Designing a minibinder against EspC

A lone tryptophan stands out among the residues of this largely helical site, which also presents phenylalanines, aliphatic side chains and a few charges. The target is EspC, a type VII (ESX) excreted virulence factor from Actinomycetes, and the binder is an 85-residue miniprotein that contacts it through two helices. All structures and binding effects here are computed rather than measured.

Target sequence: MKELTVITDSLRDEAHKWLTLSDRVAAIKTATEQLTLDASAFFVGDCTTAVHAKAYRDFHSFMVTIFTGAVTEFEQVGGALRHIADEYDRADEVISLDLNKIYSA

Starting binder: DDDDDDDDDAVKKELAVANFKKQAKAFKKQAKRFISEIDDALAAMDDDDDSKALKKRLKAYKKRVKKASKKLTKKLEKAADDLED

Here is the predicted structure of the unmutated complex.
Amino acid sequence: MKELTVITDSLRDEAHKWLTLSDRVAAIKTATEQLTLDASAFFVGDCTTAVHAKAYRDFHSFMVTIFTGAVTEFEQVGGALRHIADEYDRADEVISLDLNKIYSA
Amino acid sequence: DDDDDDDDDAVKKELAVANFKKQAKAFKKQAKRFISEIDDALAAMDDDDDSKALKKRLKAYKKRVKKASKKLTKKLEKAADDLED
């Protein structure tokens, strides 16, 4: 009983750490998304600038993709840990109900 | 007379160079923030076999971001150099 509660509390604490990391990376992703050439549109009309603007957009998109993958993966880790903790709580409840059925028969 | 178009182009180029350098610094900042978050997460993790796969994934993310940031800033610096020529 107490050992199971300590395990589920630890799992939920760990889940919170991963979900917090995911949220912090999401802020970094959002800040990176705002680093577009929209404010620099006046410079895209130049032939030289247009070639470099394409390279910039490609690497900007690549960076955003990496951060997006990290946000999703860290959220999935946190969600999986929380799900395991929920499964422990549910199993403990089922065991208690089964013991009550046995003794009340 | 239609002279001084070169001065307008020089101003446009100077602004573009400044913008590329500013964007390179901003990308470096976000890469450093991400790496710091990963390093903090790694420091908080135990050195056991259960954490090994997750640590490897975190280190891979750190490596990917470091490499991508390097490539992006190099491209922006080259773009700035090409405009100054």
């Amino acid at each position: 009983m107490k050992e199971l509660t300590v395990i589920t509390d630890s799992l939920r604490d760990e889940a919170h750490k991963w979900l917090t990391l995911s949220d912090r990376v999401a802020a970094i992703k959002t800040a990176t998304e705002q680093l577009t050439l929209d404010a620099s549109a006046f410079f895209v009309g130049d032939c030289t600038t247009a070639v470099h603007a394409k390279a910039y957009r490609d690497f900007h998109s690549f960076m955003v993709t990496i951060f997006t993958g990290a946000v999703t993966e860290f959220e999935q880790v946190g969600g999986a840990l929380r799900h395991i903790a929920d499964e422990y709580d549910r199993a403990d409840e089922v065991i208690s109900l089964d013991l009550n059925k046995i003794y009340s028969a | 007379d239609d002279d001084d178009d070169d001065d307008d182009d020089a101003v446009k180029k100077e602004l573009a160079v400044a913008n590329f350098k500013k964007q390179a610094k901003a990308f470096k900042k976000q890469a450093k923030r991400f790496i710091s978050e990963i390093d903090d997460a790694l420091a908080a993790m135990d050195d056991d076999d259960d954490s090994k796969a997750l640590k490897k994934r975190l280190k891979a993310y750190k490596k990917r971001v470091k490499k991508a940031s390097k490539k992006l800033t190099k491209k922006l610096e080259k773009a700035a150099d090409d405009l100054e020529d």

Each variant is made from the incumbent, the best design so far, and compared with it. All substitutions are in the binder.

What happens when the second helix takes p.Leu58Phe and p.Leu76Pro together? Prediction: binding is much weaker. Phe58 keeps the leucine's partners, target Trp18 and Phe74, but Pro76 loses the packing against target Tyr56, and nearby binder Lys75 and Asp82 also lose contacts. Proline lacks the amide hydrogen a helix needs, making it the likelier cause, though neither substitution is tested alone.

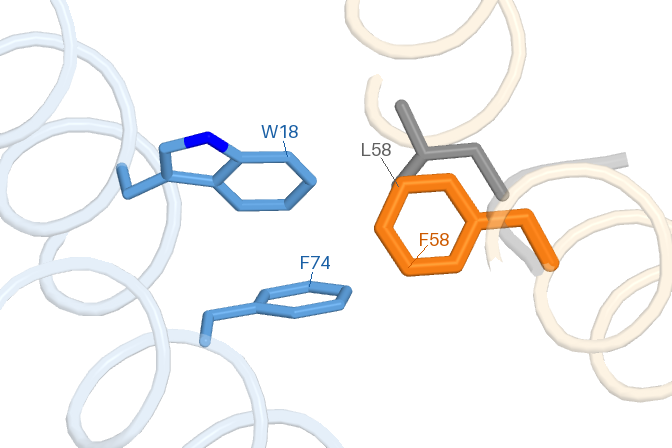
The p.Leu58Phe site beside target Trp18 and Phe74, with the old side chain gray, the new one orange and target residues blue. Each close-up shows one of several predicted models, with close polar atoms joined by dashes; a bond that most other predictions lack is treated as absent in the text.

How does p.Ala26Thr, in the first helix, affect the complex? Prediction: a large loss. Both side chains rest against target Leu35, while binder Asn19 loses its hydrogen bond to target Ser40. The contacts hardly explain so big a change; threonine's branched side chain may sit poorly in the helix.

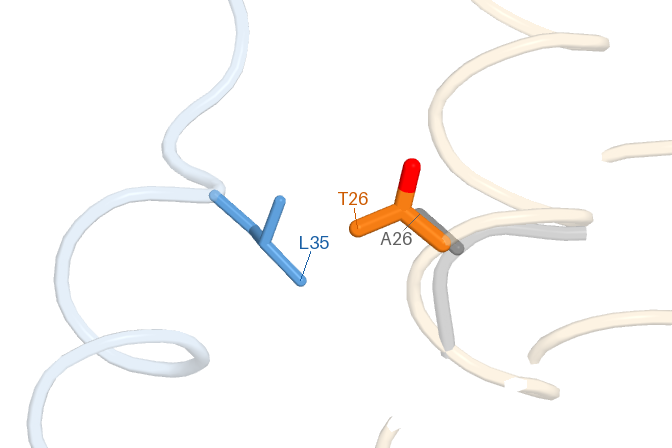
The p.Ala26Thr substitution beside target Leu35.

What follows from p.Tyr61Leu in the second helix? Prediction: binding is weaker. The tyrosine lies across target Ile66, Gly69, Ala70, Glu73 and Phe74, hydrogen bonding to Glu73 and the Gly69 backbone. Leucine keeps only Ile66, which suggests that this surface favors a broad ring with a polar tip.

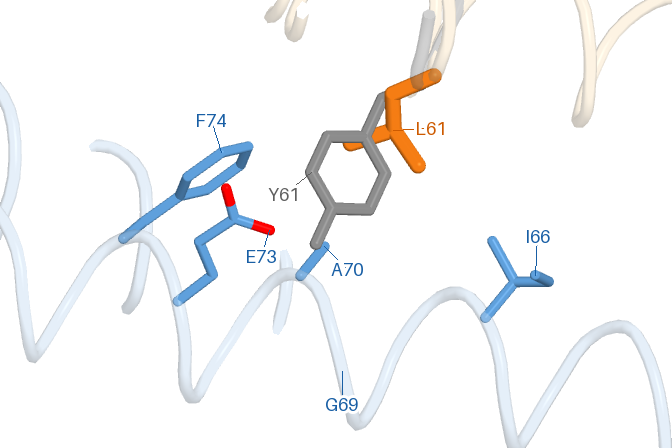
The p.Tyr61Leu substitution with target Ile66, Gly69, Ala70, Glu73 and Phe74.

And p.Val65Trp, one turn along? Prediction: it strongly destabilizes the complex. Valine touches target Phe67, and tryptophan adds Phe62, Met63 and Ile66. Elsewhere, however, binder Ile38 loses target Phe74 and binder Arg57 loses its packing on target Glu73. The bulky ring may gain its contacts at the expense of the wider fit.

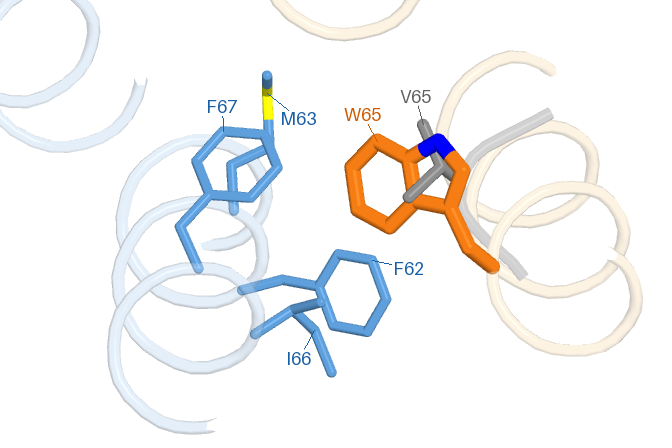
The p.Val65Trp substitution with target Phe62, Met63, Ile66 and Phe67.

What comes of pairing p.Ala16Phe with p.Phe34Gly in the first helix? Prediction: the pair is highly deleterious. Phe16 reaches target Ala41, Thr49 and Ala53, where alanine had no lasting contact. Gly34 gives up the ring's packing against target Val25, Ile28, Phe67 and Ala70, merely grazing Ile28 and Phe67. Emptying that hydrophobic patch plausibly outweighs the new contacts, but the effects are not separated.

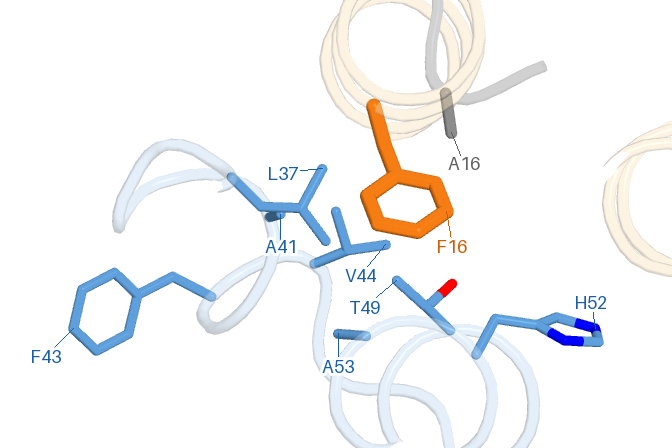
The p.Ala16Phe substitution with target residues including Ala41, Thr49 and Ala53.

How does the first helix respond to p.Phe20Leu? Prediction: binding is stronger. Position 20 trades target Leu37 and His52 for Phe42. Binder Leu76 also reaches Phe42, and binder Gln23 gains packing and a backbone hydrogen bond with target Leu35. The smaller side chain may let its neighbors settle closer. This variant becomes the incumbent.

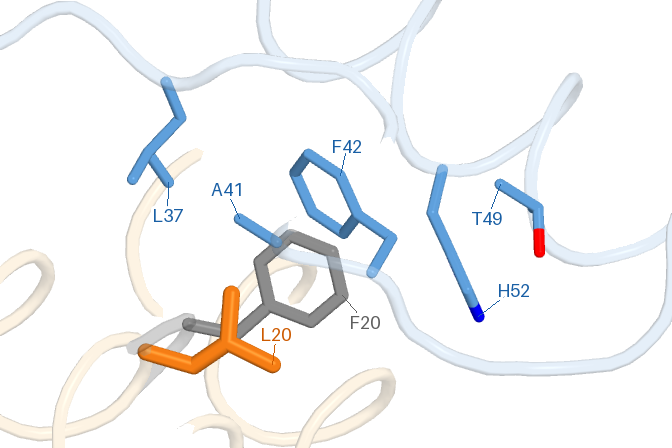
The p.Phe20Leu substitution with target Leu37, Phe42 and His52.

What does p.Gln23Lys do, a turn further on? Prediction: no appreciable change. Lysine keeps the glutamine's hydrogen bond to the target Thr36 backbone and its packing on Leu37 and Tyr56, but loses Leu35 and the hydrogen bond to Tyr56. Another long, polar side chain apparently serves about as well. Gln23 stays.

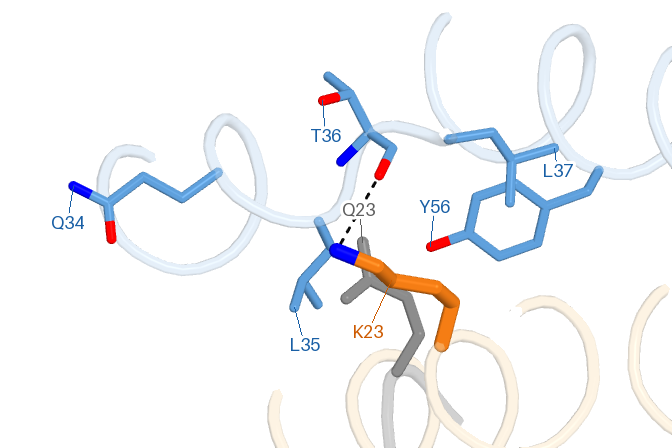
The p.Gln23Lys substitution with target Leu35, Thr36, Leu37 and Tyr56.

What if p.Arg33Tyr in the first helix accompanies p.Arg57Gln in the second? Prediction: a large loss. Tyr33 packs against target Ile28 as arginine did, while Gln57 turns a salt bridge with target Glu73 into a hydrogen bond. Losing that charge pair may matter, although either substitution could be responsible.

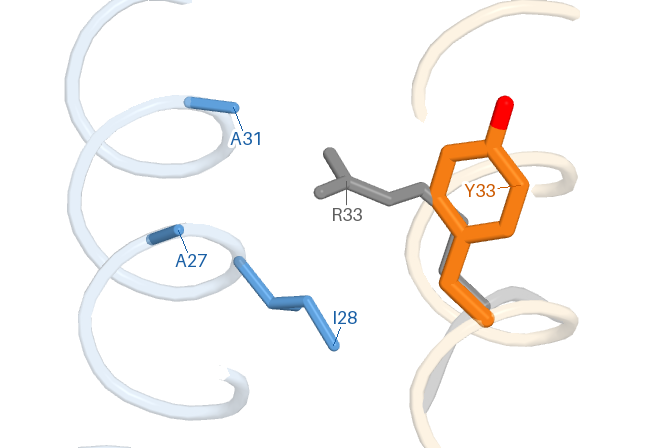
The p.Arg33Tyr substitution with target Ala27, Ile28 and Ala31.

What is the effect of p.Phe34Tyr, which adds a hydroxyl? Prediction: binding is far weaker. The ring still meets target Val25, Ile28, Phe67 and Ala70, but the hydroxyl finds no hydrogen bond with the target. Binder Tyr61 and Arg64 lose target Ile66, and Tyr61 also loses Phe74. Together with the glycine variant, this suggests a pocket that needs filling with something entirely nonpolar.

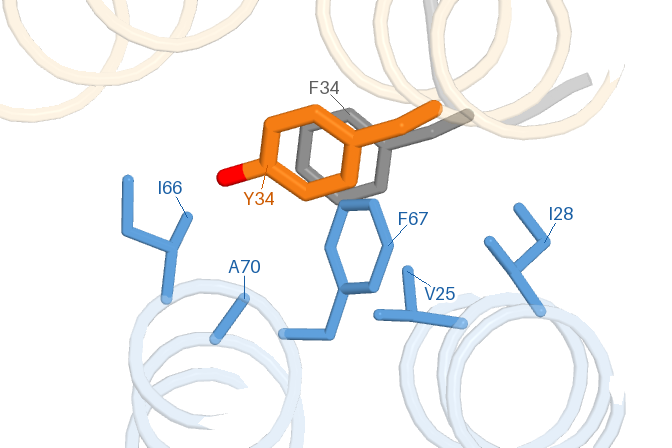
The p.Phe34Tyr substitution with target Val25, Ile28, Ile66, Phe67 and Ala70.

How do p.Gln23Phe and p.Glu37Phe fare together in the first helix? Prediction: they greatly destabilize the complex. Phe23 keeps the packing on target Leu35, Leu37 and Tyr56 but none of the hydrogen bonds. Phe37 touches target Arg24 and Ile28 but forfeits the salt bridge to Arg24, and the binder shifts position. The rings probably fail to make up for the polar pairings, though their separate costs are unknown.

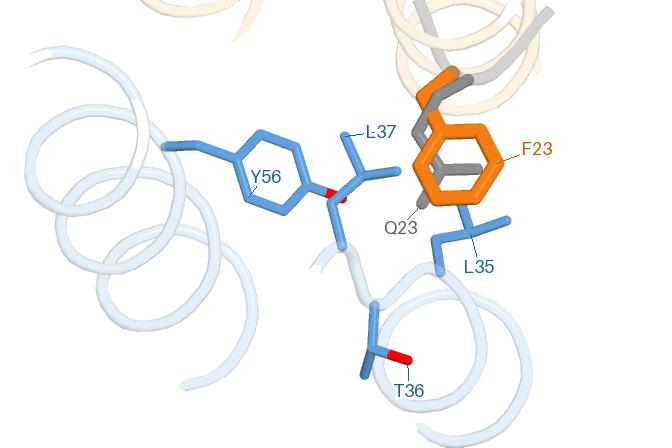
The p.Gln23Phe substitution with target Leu35, Thr36, Leu37 and Tyr56.

What about p.Ile38Thr in the first helix with p.Leu83Val near the end of the second? Prediction: the combination is deleterious. Thr38 loses the isoleucine's contact with target Phe74. Val83 only brushes target Thr49, whereas leucine packed against Phe43 and Val44. Both changes remove hydrophobic contact, so either or both may contribute.

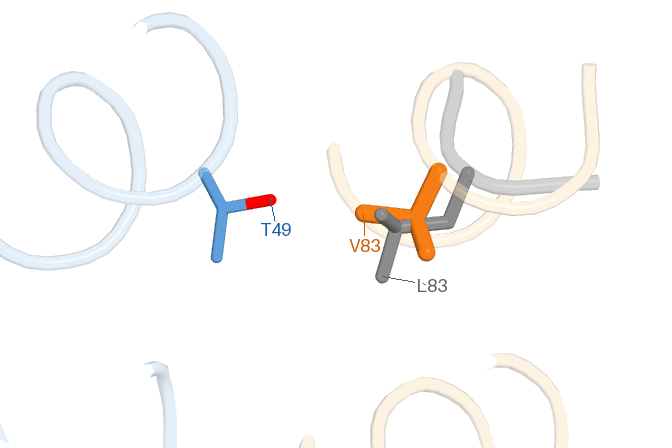
The p.Leu83Val substitution near target Thr49, with the old binder superimposed on the new pose.

What happens when p.Tyr61Leu is combined with p.Ser69Ala in the same helix? Prediction: binding is weaker. Leu61 again lacks the tyrosine's hydrogen bonds and only skims target Ile66, Ala70 and Phe74. Position 69 is marginally in touch with target Met63 before and after. Since p.Tyr61Leu alone gave a predicted loss earlier, it probably accounts for this one.

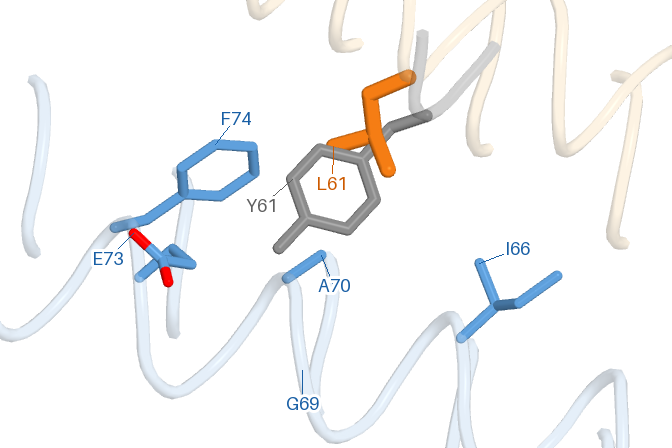
The p.Tyr61Leu substitution against target Ile66, Gly69, Ala70, Glu73 and Phe74.

Where do p.Phe27Tyr and p.Ala41Lys, both in the first helix, take the design? Prediction: a gain. Tyr27 keeps the ring's packing on target Thr32, Leu35, Tyr56, His60 and Met63, and adds hydrogen bonds to Tyr56, His60 and the Leu35 backbone. Unlike the hydroxyl at binder position 34, this one finds partners. Lys41 lies along target Trp18 and Leu21 and forms a salt bridge with Glu14, where alanine scarcely reached Leu21. Binder Gln23 loses some contacts. Neither substitution can be credited alone, and both pass into the new incumbent.

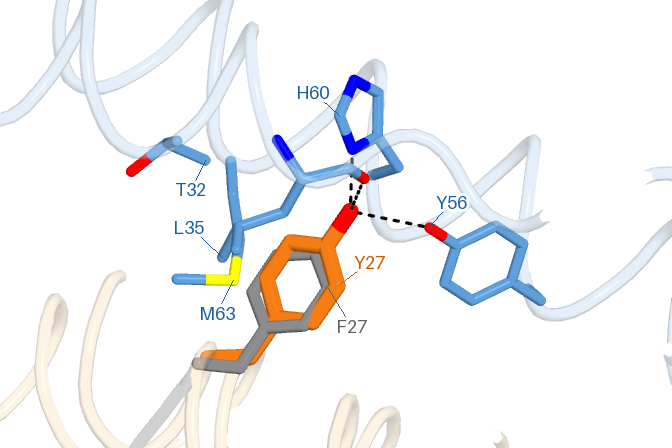
The p.Phe27Tyr substitution with target Thr32, Leu35, Tyr56, His60 and Met63.

What results from p.Asn19Glu in the first helix plus p.Leu72Tyr in the second? Prediction: the pair is neutral. Position 19 stays at the fringe, drifting from target Leu37 and Ala41 toward Thr36 and Asp38. Tyr72 meets the same target rings as leucine, Tyr56 and Phe59, so its extra size appears to add little. Neither is retained.

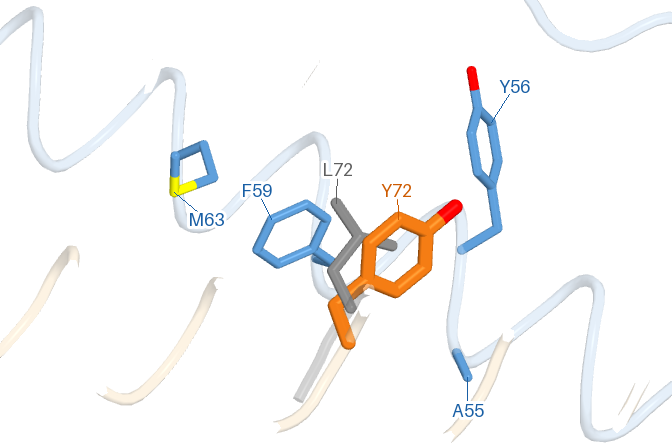
The p.Leu72Tyr substitution with target Ala55, Tyr56, Phe59 and Met63.

How does the binder take p.Glu37Asp in the first helix with p.Leu76Tyr in the second? Prediction: binding is about the same. The shorter Asp37 still forms the salt bridge with target Arg24, and Tyr76 packs against target Tyr56 as leucine does. Preserving both roles probably explains the tolerance, in contrast to the variants with Phe37 or Pro76. The incumbent stands.

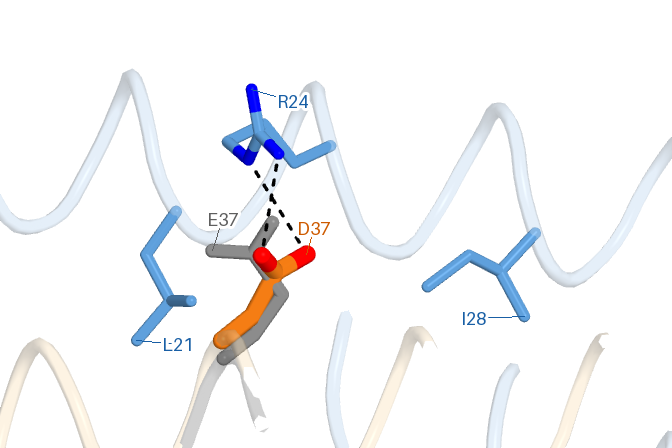
The p.Glu37Asp substitution with target Leu21, Arg24 and Ile28.

What does p.Tyr27Ser bring to the first helix? Prediction: it is severely deleterious. Serine touches only target Phe59, abandoning all the tyrosine's packing and hydrogen bonds. The binder shifts, and its Leu20, Ala26 and Arg33 lose their target partners. A hydroxyl alone seems insufficient without a ring to fill the space and position it.

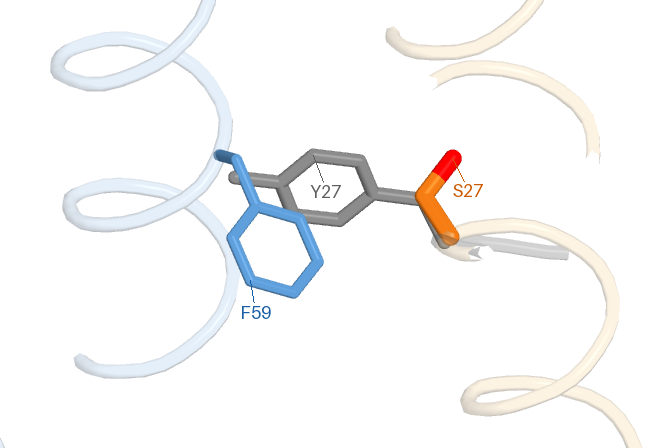
The p.Tyr27Ser substitution near target Phe59, with the old binder superimposed on the new pose.

And p.Ser69Thr, in the second helix? Prediction: neither gain nor loss. Serine grazes target Met63, and threonine grazes Met63 and Phe59. Contacts come and go elsewhere, but this position seems too peripheral for a small change to count. Ser69 stays.

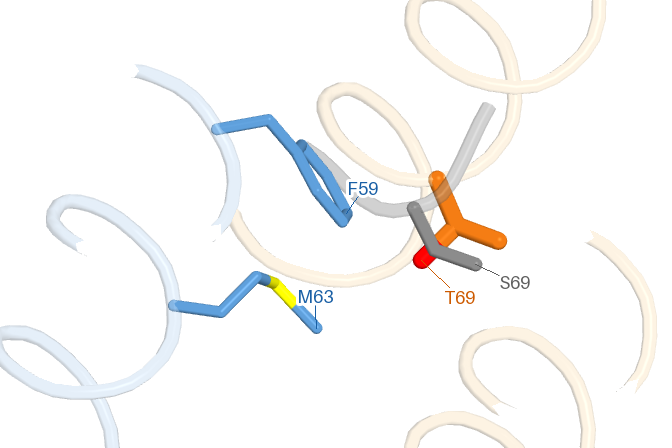
The p.Ser69Thr substitution with target Phe59 and Met63.

The best design overall carries p.Phe20Leu, p.Phe27Tyr and p.Ala41Lys. Its predicted binding is stronger than that of the start, and its interface is modelled with confidence.

Final binder: DDDDDDDDDAVKKELAVANLKKQAKAYKKQAKRFISEIDDKLAAMDDDDDSKALKKRLKAYKKRVKKASKKLTKKLEKAADDLED

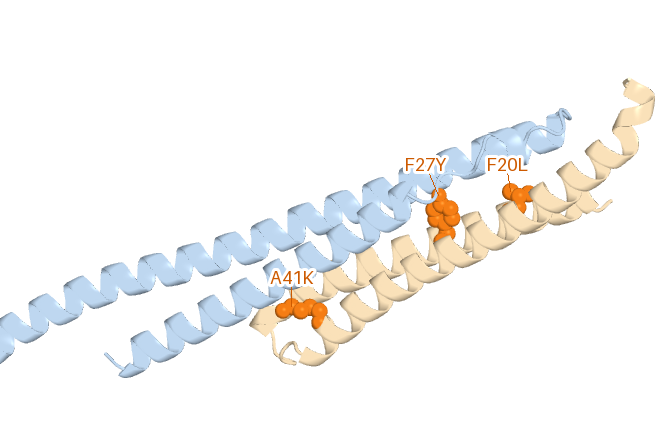
The final complex, with the target pale blue, the binder pale orange and side chains that differ from the start shown as orange spheres.

The predictions favor three aromatic anchors on the binder, each matched to its surroundings. Position 34 suits phenylalanine, in the nonpolar pocket around target Val25, Phe67 and Ala70. Position 27 suits a ring, and in the best design a tyrosine whose hydroxyl reaches target Tyr56, His60 and the Leu35 backbone. Position 61 suits tyrosine, lying over target Gly69 and Ala70 and bonding to Glu73.

Around these anchors, the predictions favor modest side chains: leucine at binder position 20, alanine at 26 and valine at 65. With less certainty, since the evidence comes from paired substitutions, they favor keeping binder Ile38 and Leu83, a long polar residue at 23, and complementary charges: an acid at 37 for target Arg24, lysine at 41 for Glu14, and arginine at 57 for Glu73. Binder positions 19, 69, 72 and 76 appear to allow some variety. The changes to avoid are shrinking an anchor, burying an unpartnered hydroxyl, adding bulk at 65, and probably placing proline in a contact helix or trading polar pairings for hydrophobic rings.